Changing a nanobody against a Mesorhizobium DUF2513 protein

Our target was a DUF2513 domain-containing protein from an unclassified Mesorhizobium, possibly just one domain of it. The site spanned strands, loops and a short stretch of helix, mixing hydrophobic side chains with charged ones.

Here is the target sequence: MFAICASNSLCSLCQLCRLQRVFRIRRLRWLRHIQMKRDPDLIRKLLLRFEKTEEIRLSRPDLATDGYSEEQVRLHLDLLEEKGWLDHHIVQMGMTRFDTGYRPTHDGYDFLDSVRDPQIWEKTKQGARKVGALSLDVLSDIAKGIIKKRIADLSGVEVEF

The starting binder was this nanobody of 116 residues: QVQLQESGGGLVQAGGSLRLSCAASGNILRQAAFGWYRQAPGKEREFVAGISPAPNDWADSVKGRFTISRDNAKNTVYLQMNSLKPEDTAVYYCAAHRPRPFMPYWGQGTQVTVSS

Modelled complex:
């Protein structure tokens, strides 16, 4: 703000305030549209972050993901928590709230195990598109089916889910 | 089962300092938020300071004359108390607020007595 104003006075500040308000309104409309759309790739990317760290819990800033807005990431973290794939708690002590961060649950790791391999993940998405069902439960079921078939083809051992 | 053991309490002159320790069993420091609480005779237990388990911690680790910190390698949370006053006299408790299952765990408490 000061760098912009250093050469050109109060009129530049008034224009920036109006532009910031317009950007804020357009950003809210864009984010509302994006927040209504589930992105399976973001779900997978967020879960993969936990395999790239020695930390047990990651905070929301630690889970920032290239190509996605902060609001998109927050929405998907909320969905993962509601699905029971991430554990997340806020603890109130006195008047202060403490965010304990996120940790995958057993079910979250089970899903990740199914889709960790990028080739299996792409086949899973292709399968979901063919049946016209994009829910995370269906994606998980398709991924497990692909793994089951791969194990049967390689070893002759039939695997049940 | 989580076990918390406070130590470091005792008698100290006004203006002095004490460092309380809360030794925890297991891997709880990386999973739980920790808080220090105190209870003076005839008063309700009150929150003193807290710390988050997340590594990029936004929890308030400084509260006036008191600083909370943790050492994950030693599985211990500390409360550094400086410029102690007689009104700081209380039993000090360490508590762990585990996210799942959500169940607060309390230590037994350690007595701090500040003489004038």

Every structure and binding effect here was predicted by computation, and none was measured in a laboratory. Numbering runs sequentially along each chain and follows no antibody scheme.

At the outset, the binder's CDR1 loop lay against target Ile56, CDR2 reached target Asp62 and Asp99, and CDR3 met target Asp87, His89 and Val91. Framework Phe47 covered target Met93, Gly94 and Phe98. Each variant was compared with the baseline, meaning the best design so far.

For the H97D and P99L variant, the predicted verdict was detrimental. Binder His97 had rested on target Val91 and Met93, and binder Pro99 on target Arg57, His89 and Thr100. The variant could not be placed reliably, but a charge beside hydrophobic residues or a looser loop may explain the loss.

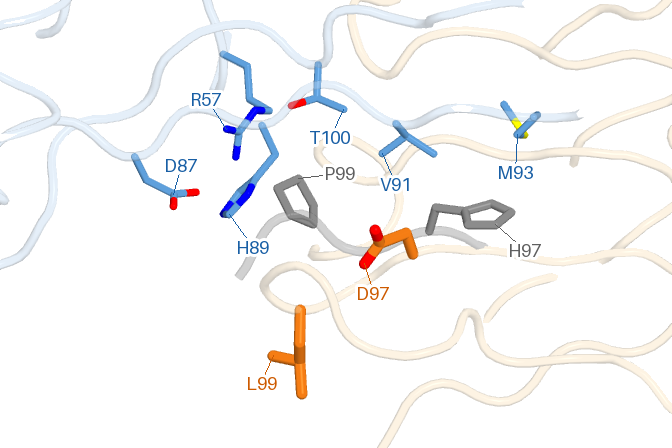
H97D and P99L near target Arg57, His89, Val91 and Met93, with old side chains gray, new ones orange and target residues blue. Each close-up shows one of several predicted models, with close polar atoms joined by dashes; the text follows the consensus of the predictions, so the two can differ.

The computed effect of P53Y with R100N was strongly unfavorable. Binder Pro53 had sat against target Arg57 and Thr100, while binder Arg100 formed a salt bridge with target Asp87. Tyrosine added bulk and asparagine removed a charge, but with no dependable structure, neither could be singled out.

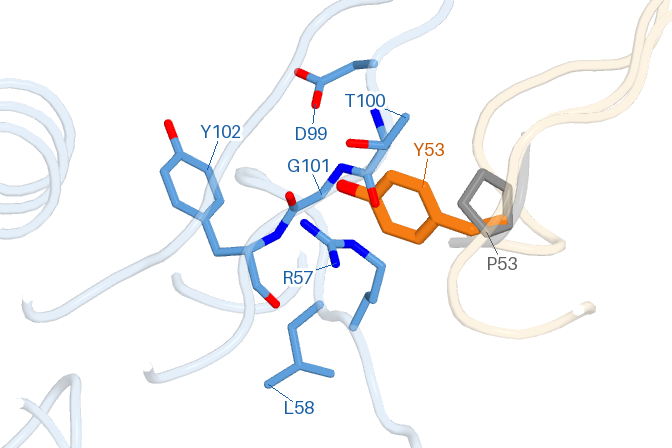
P53Y overlaid on the baseline pose, near target Arg57 and Thr100.

Predicted affinity following Q31E and G50Y turned out far lower. Binder Gln31 had leaned on target Ile56, and binder Gly50 had grazed target Met93 and Phe98. No clear binding mode emerged, possibly because a tyrosine ring could not fit where glycine had been.

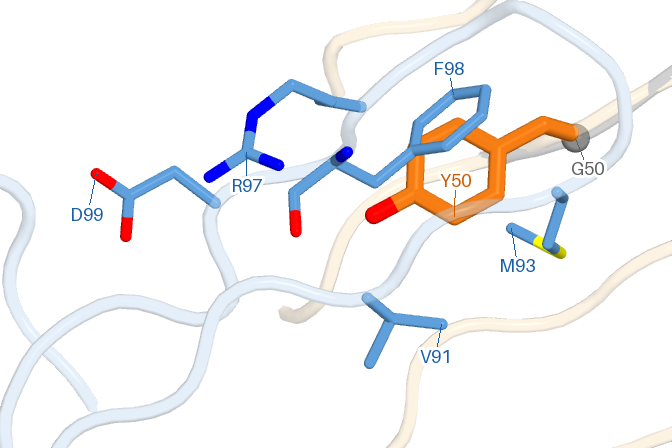
G50Y overlaid on the baseline pose, near target Met93 and Phe98.

Let's talk about H97E with P99L. The pair badly hurt modelled binding and left the pose uncertain. It differed from the first variant only in having glutamate for aspartate, so the longer acid may have been even less welcome beside target Val91 and Met93.

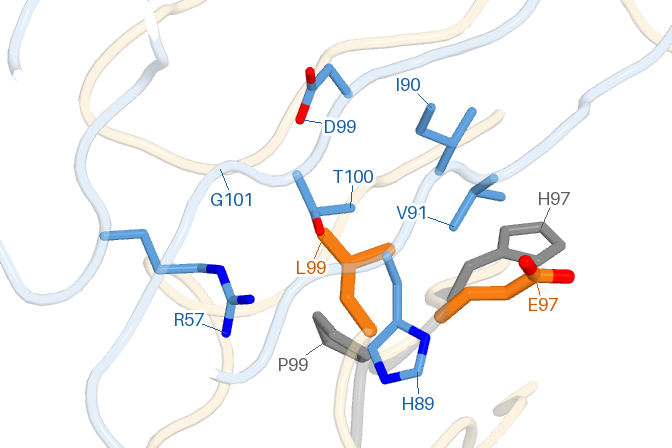
H97E and P99L overlaid on the baseline pose, near target Arg57, His89 and Val91.

The computed verdict on G50T with I51L was severely detrimental. Both original binder residues had only brushed target Met93 and Phe98, and the variant had no trustworthy pose. Such light contacts did not explain the drop, though the shape of CDR2 may have suffered.

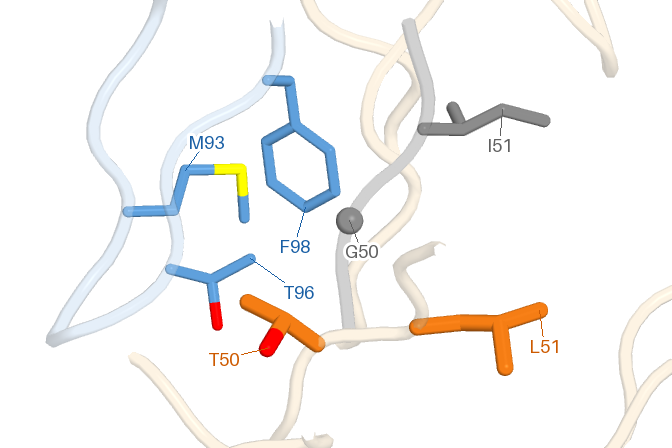
G50T and I51L with target Met93, Thr96 and Phe98.

N27G with G35A had a very unfavorable effect on predicted binding. Binder Asn27 had scarcely reached target Ile56, and binder Gly35 had just skimmed target Met93. The new contacts were unresolved, so I can only suggest altered loop flexibility or too little room for a methyl group.

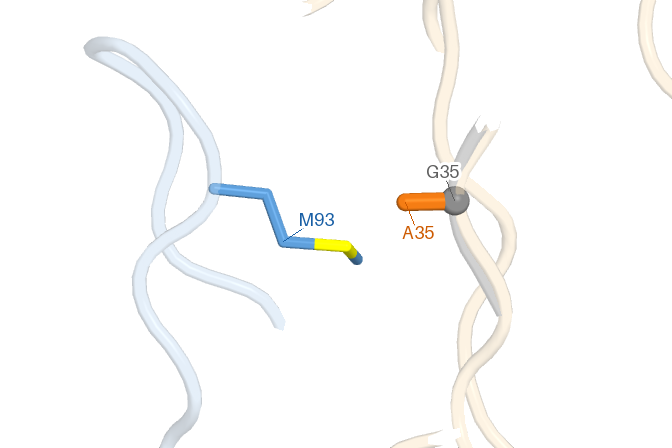
G35A overlaid on the baseline pose, beside target Met93.

After F34W and G35E, expected affinity came out much lower. Binder Phe34 and Gly35 had made only glancing contact with target Met93. Both replacements were larger and might have crowded the binder's own fold, although no reliable complex was available to check.

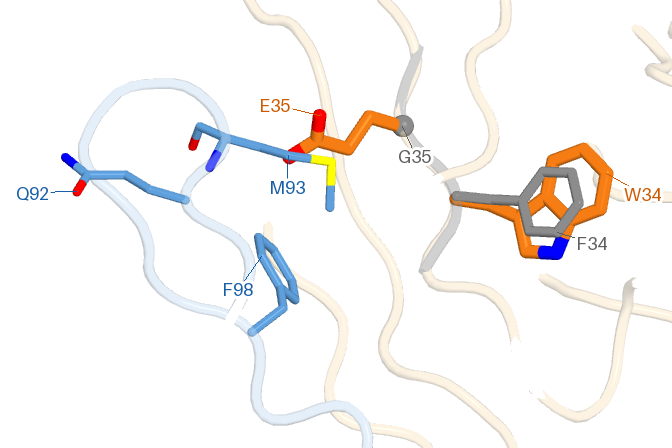
F34W and G35E overlaid on the baseline pose, near target Gln92, Met93 and Phe98.

Now take Q31V with W58I. Together they greatly weakened predicted binding, with no convincing placement on the target. Binder Gln31 had touched target Ile56, and binder Trp58 had lain against target Pro61. Aromatic rings sit well on proline, and isoleucine may have been a poor substitute for that flat face.

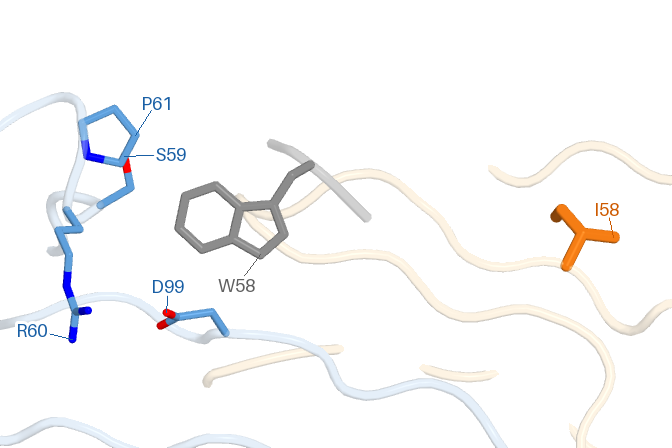
W58I overlaid on the baseline pose, near target Ser59, Pro61 and Asp99.

For A59Q with R100T, the predicted verdict was essentially inconsequential. Binder Ala59 had rested on target Phe98, whereas glutamine only grazed target Thr96 and Phe98. The new threonine had no steady partner, so the salt bridge to target Asp87 was gone. Binder Trp58 also left target Pro61, and binder Pro99 left target Thr100. These contacts were apparently dispensable here, and the starting design remained the baseline.

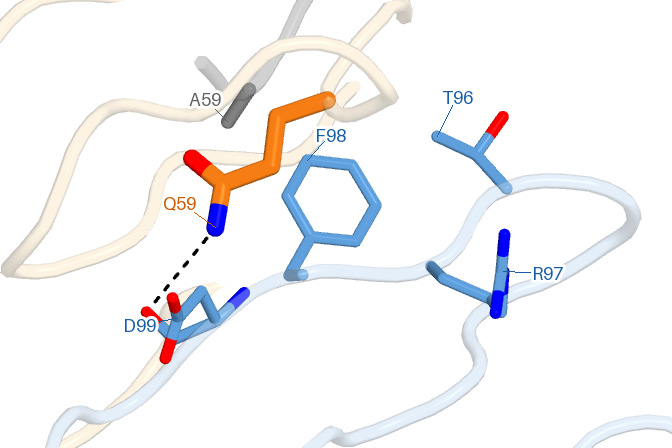
A59Q near target Thr96 and Phe98, with the old binder overlaid on the new pose.

The modelled effect of Q31D with A33V was favorable for binding. Where binder Gln31 had simply leaned on target Ile56, aspartate formed salt bridges with target Arg57 and Arg103, plus a backbone hydrogen bond to Arg57. Binder Ala33 had hardly reached target Val91, Met93 and Phe98, but valine settled against them. Elsewhere, binder Tyr37 gained contact with target Met93, and binder Ala59 lost target Phe98.

An acid between arginines and a little more hydrophobic bulk on a greasy patch both made chemical sense, and either could have driven the gain. Both changes were carried into the new baseline.

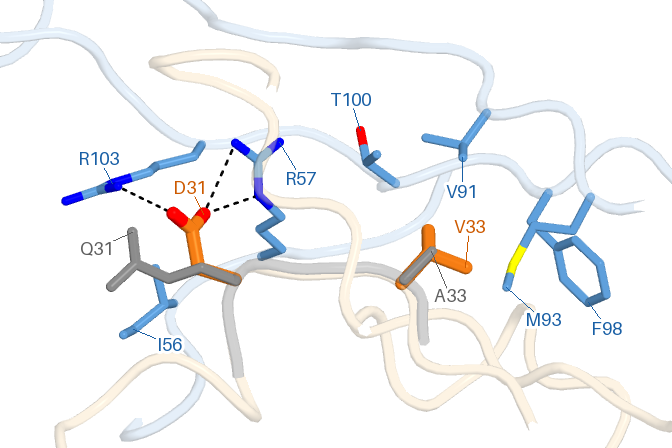
Q31D and A33V with target Arg57, Arg103, Val91, Met93 and Phe98.

Computed affinity following R30Y and I51P turned out far lower. In the baseline, binder Arg30 hydrogen-bonded to the backbone of target Glu54, paired with Glu55 and lay along Ile56, while binder Ile51 brushed target Phe98. The variant's pose was uncertain, but tyrosine could not supply that salt bridge, and proline may have distorted the backbone.

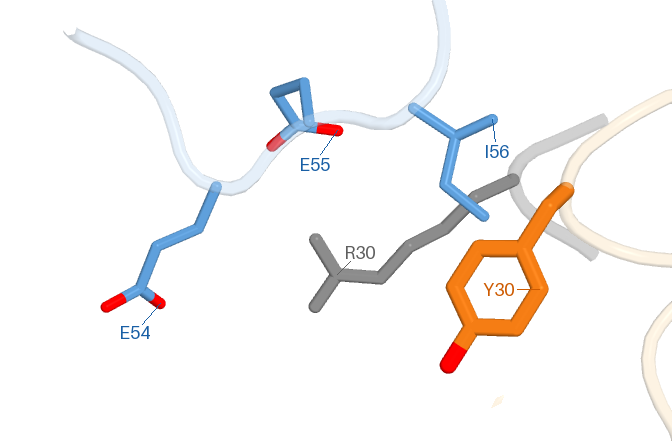
R30Y with target Glu54, Glu55 and Ile56.

Let's turn to V33F with A54I. This sharply reduced predicted binding and gave no dependable pose. Binder Val33 had fitted against target Val91, Met93 and Phe98, and binder Ala54 against target Leu58 and Ser59. One or both larger side chains probably overfilled the available space.

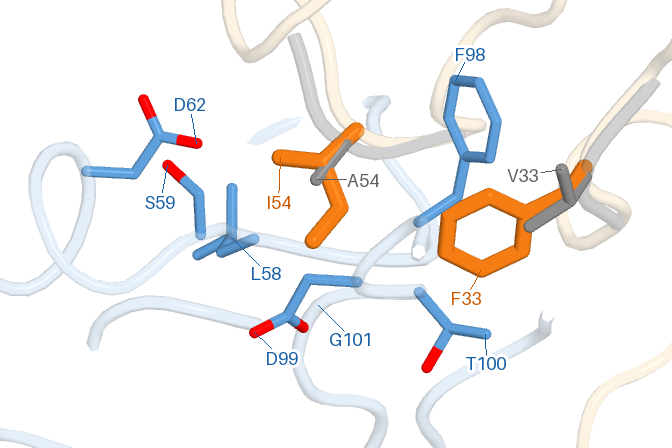
V33F and A54I overlaid on the baseline pose, near target Leu58, Ser59 and Phe98.

On P55E with N56K, the computed verdict was heavily detrimental. Binder Pro55 had touched target Glu55, and binder Asn56 had hydrogen-bonded to target Asp62. Lysine might have looked a natural partner for that aspartate, but no credible complex appeared. Losing proline's rigidity, or putting one acid near another, may have been costly.

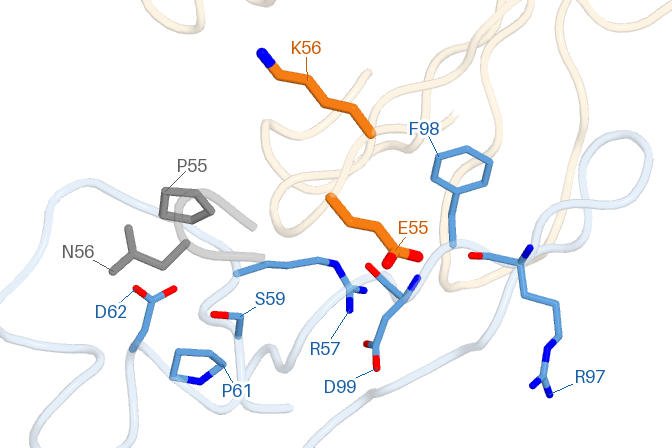
P55E and N56K overlaid on the baseline pose, near target Ser59, Pro61 and Asp62.

R100T with P104R had a favorable effect on predicted binding. The binder's new Thr100 traded the salt bridge for hydrogen bonds to target Asp87 and His89, and nestled against Asp87. Binder Pro104 had lacked a steady partner, and arginine there only just reached target Gln92. Binder Tyr37 and His97 both lost their packing against target Met93.

A short hydroxyl side chain plausibly suited this polar spot. Yet R100T had brought no gain alongside A59Q on the earlier baseline, so I cannot credit threonine alone. Both changes joined the baseline.

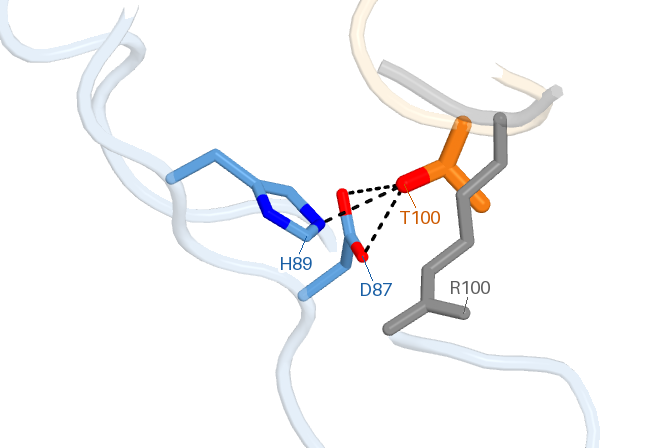
R100T with target Asp87 and His89.

With W58Y and F102K, modelled affinity ended up much lower. Binder Trp58 now lay across target Ser59, Asp99 and Gly101, while binder Phe102 had no consistent target contact. The variant could not be positioned with confidence. Tyrosine may have covered too little surface, or the phenylalanine may have been supporting CDR3 from within.

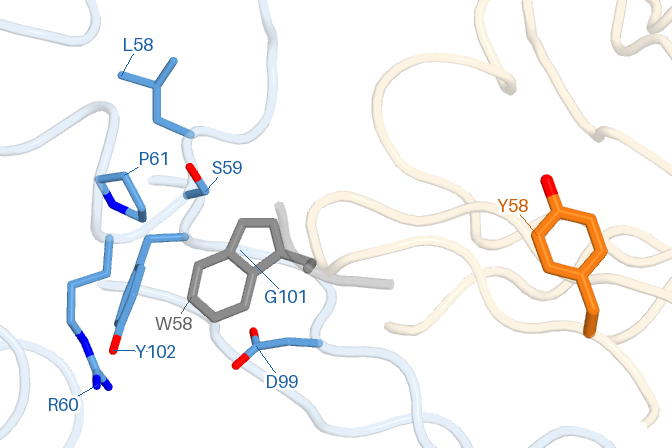
W58Y overlaid on the baseline pose, near target Ser59, Asp99 and Gly101.

Consider S52H with P53R. The pair seriously hurt predicted binding, and the pose shifted. Binder Ser52 had hydrogen-bonded to the backbone of target Asp99, whereas histidine rested on target Thr100. Arginine at binder position 53 exchanged proline's contacts with target Arg57 and Thr100 for a salt bridge to target Glu55.

Binder His97 regained target Met93, and binder Thr100 found a hydrogen bond to target Arg57. However, binder Asp31 lost its bridge to target Arg103, and binder Phe47 and Ala54 came away from target Phe98 and Ser59, respectively. The new contacts apparently did not repay those losses.

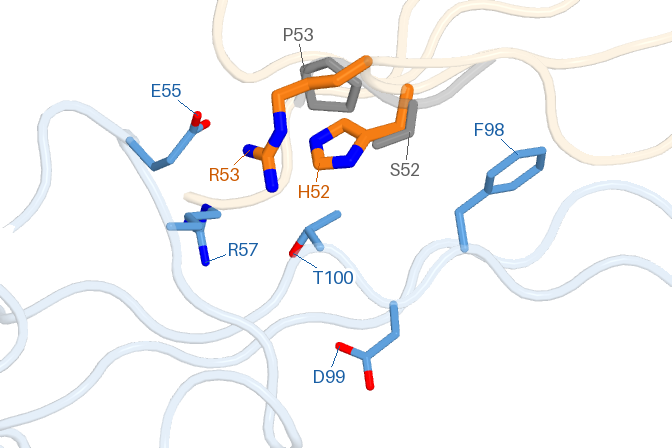
S52H and P53R near target Glu55, Asp99 and Thr100, with the old binder overlaid on the new pose.

The predicted verdict for P53R with H97D was strongly detrimental. This time the arginine lay against target Ile56, again in place of proline's contacts. Aspartate at binder position 97 touched target Val91 and Met93, where histidine had packed only against Val91. Binder Ala54 lost target Ser59, and binder Asn72 lost a hydrogen bond to target Glu55. Both the missing proline and a charge against hydrophobic surface were plausible causes.

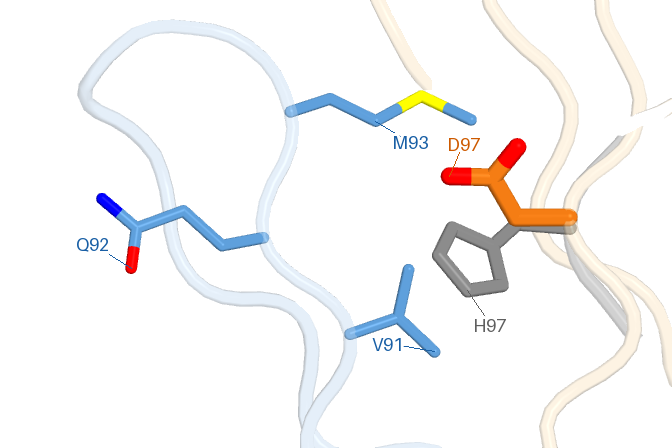
H97D with target Val91, Gln92 and Met93.

The computed effect of R30K with A54D was highly unfavorable, with no reliable pose. Binder Arg30 had engaged target Glu54, Glu55 and Ile56, and binder Ala54 had tucked against target Arg57, Leu58 and Ser59. Lysine kept the charge but perhaps missed arginine's hydrogen-bonding geometry, while aspartate may have been too large or polar for alanine's place.

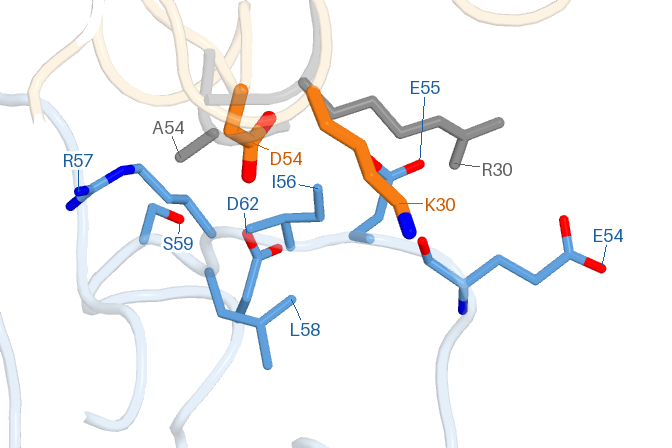
R30K and A54D overlaid on the baseline pose, near target Glu54, Glu55, Leu58 and Ser59.

The best design overall carried Q31D, A33V, R100T and P104R. It was predicted to bind far better than the start, with moderate confidence in the modelled interface.

Here is its sequence: QVQLQESGGGLVQAGGSLRLSCAASGNILRDAVFGWYRQAPGKEREFVAGISPAPNDWADSVKGRFTISRDNAKNTVYLQMNSLKPEDTAVYYCAAHRPTPFMRYWGQGTQVTVSS

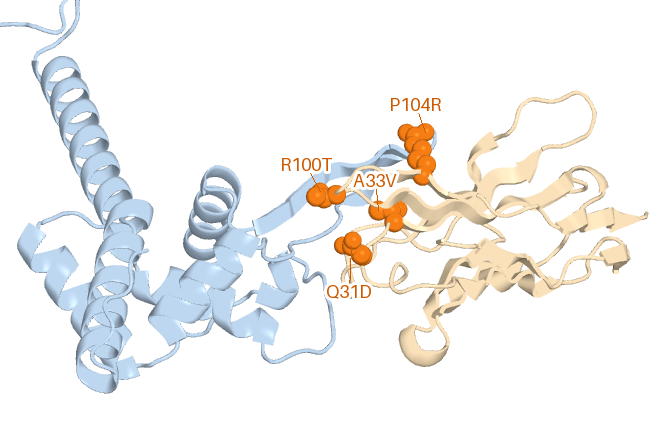
The whole final complex, with the target pale blue, the binder pale orange and side chains that differ from the start as orange spheres.

So what did this target want from a binder? In CDR1, the predictions favored arginine at position 30 facing target Glu54 and Glu55, aspartate at 31 facing target Arg57 and Arg103, and a modest hydrophobic residue, valine, at 33. That valine shared the target's Val91, Met93 and Phe98 patch with binder Phe47 and His97. In CDR2, they favored keeping Ser52 for its hydrogen bond, compact Pro53, Ala54 and Pro55, and the broad ring of Trp58. In CDR3, they favored Pro99 and, in company with Arg104, a threonine at 100 facing target Asp87 and His89.

The predictions went against variants that replaced binder Gly35 or Gly50, put bulky residues at 33 or 52 through 54, placed an acid at 97, or gave up Arg30 or Trp58. Because the changes came in pairs, these preferences for individual positions remain inferences.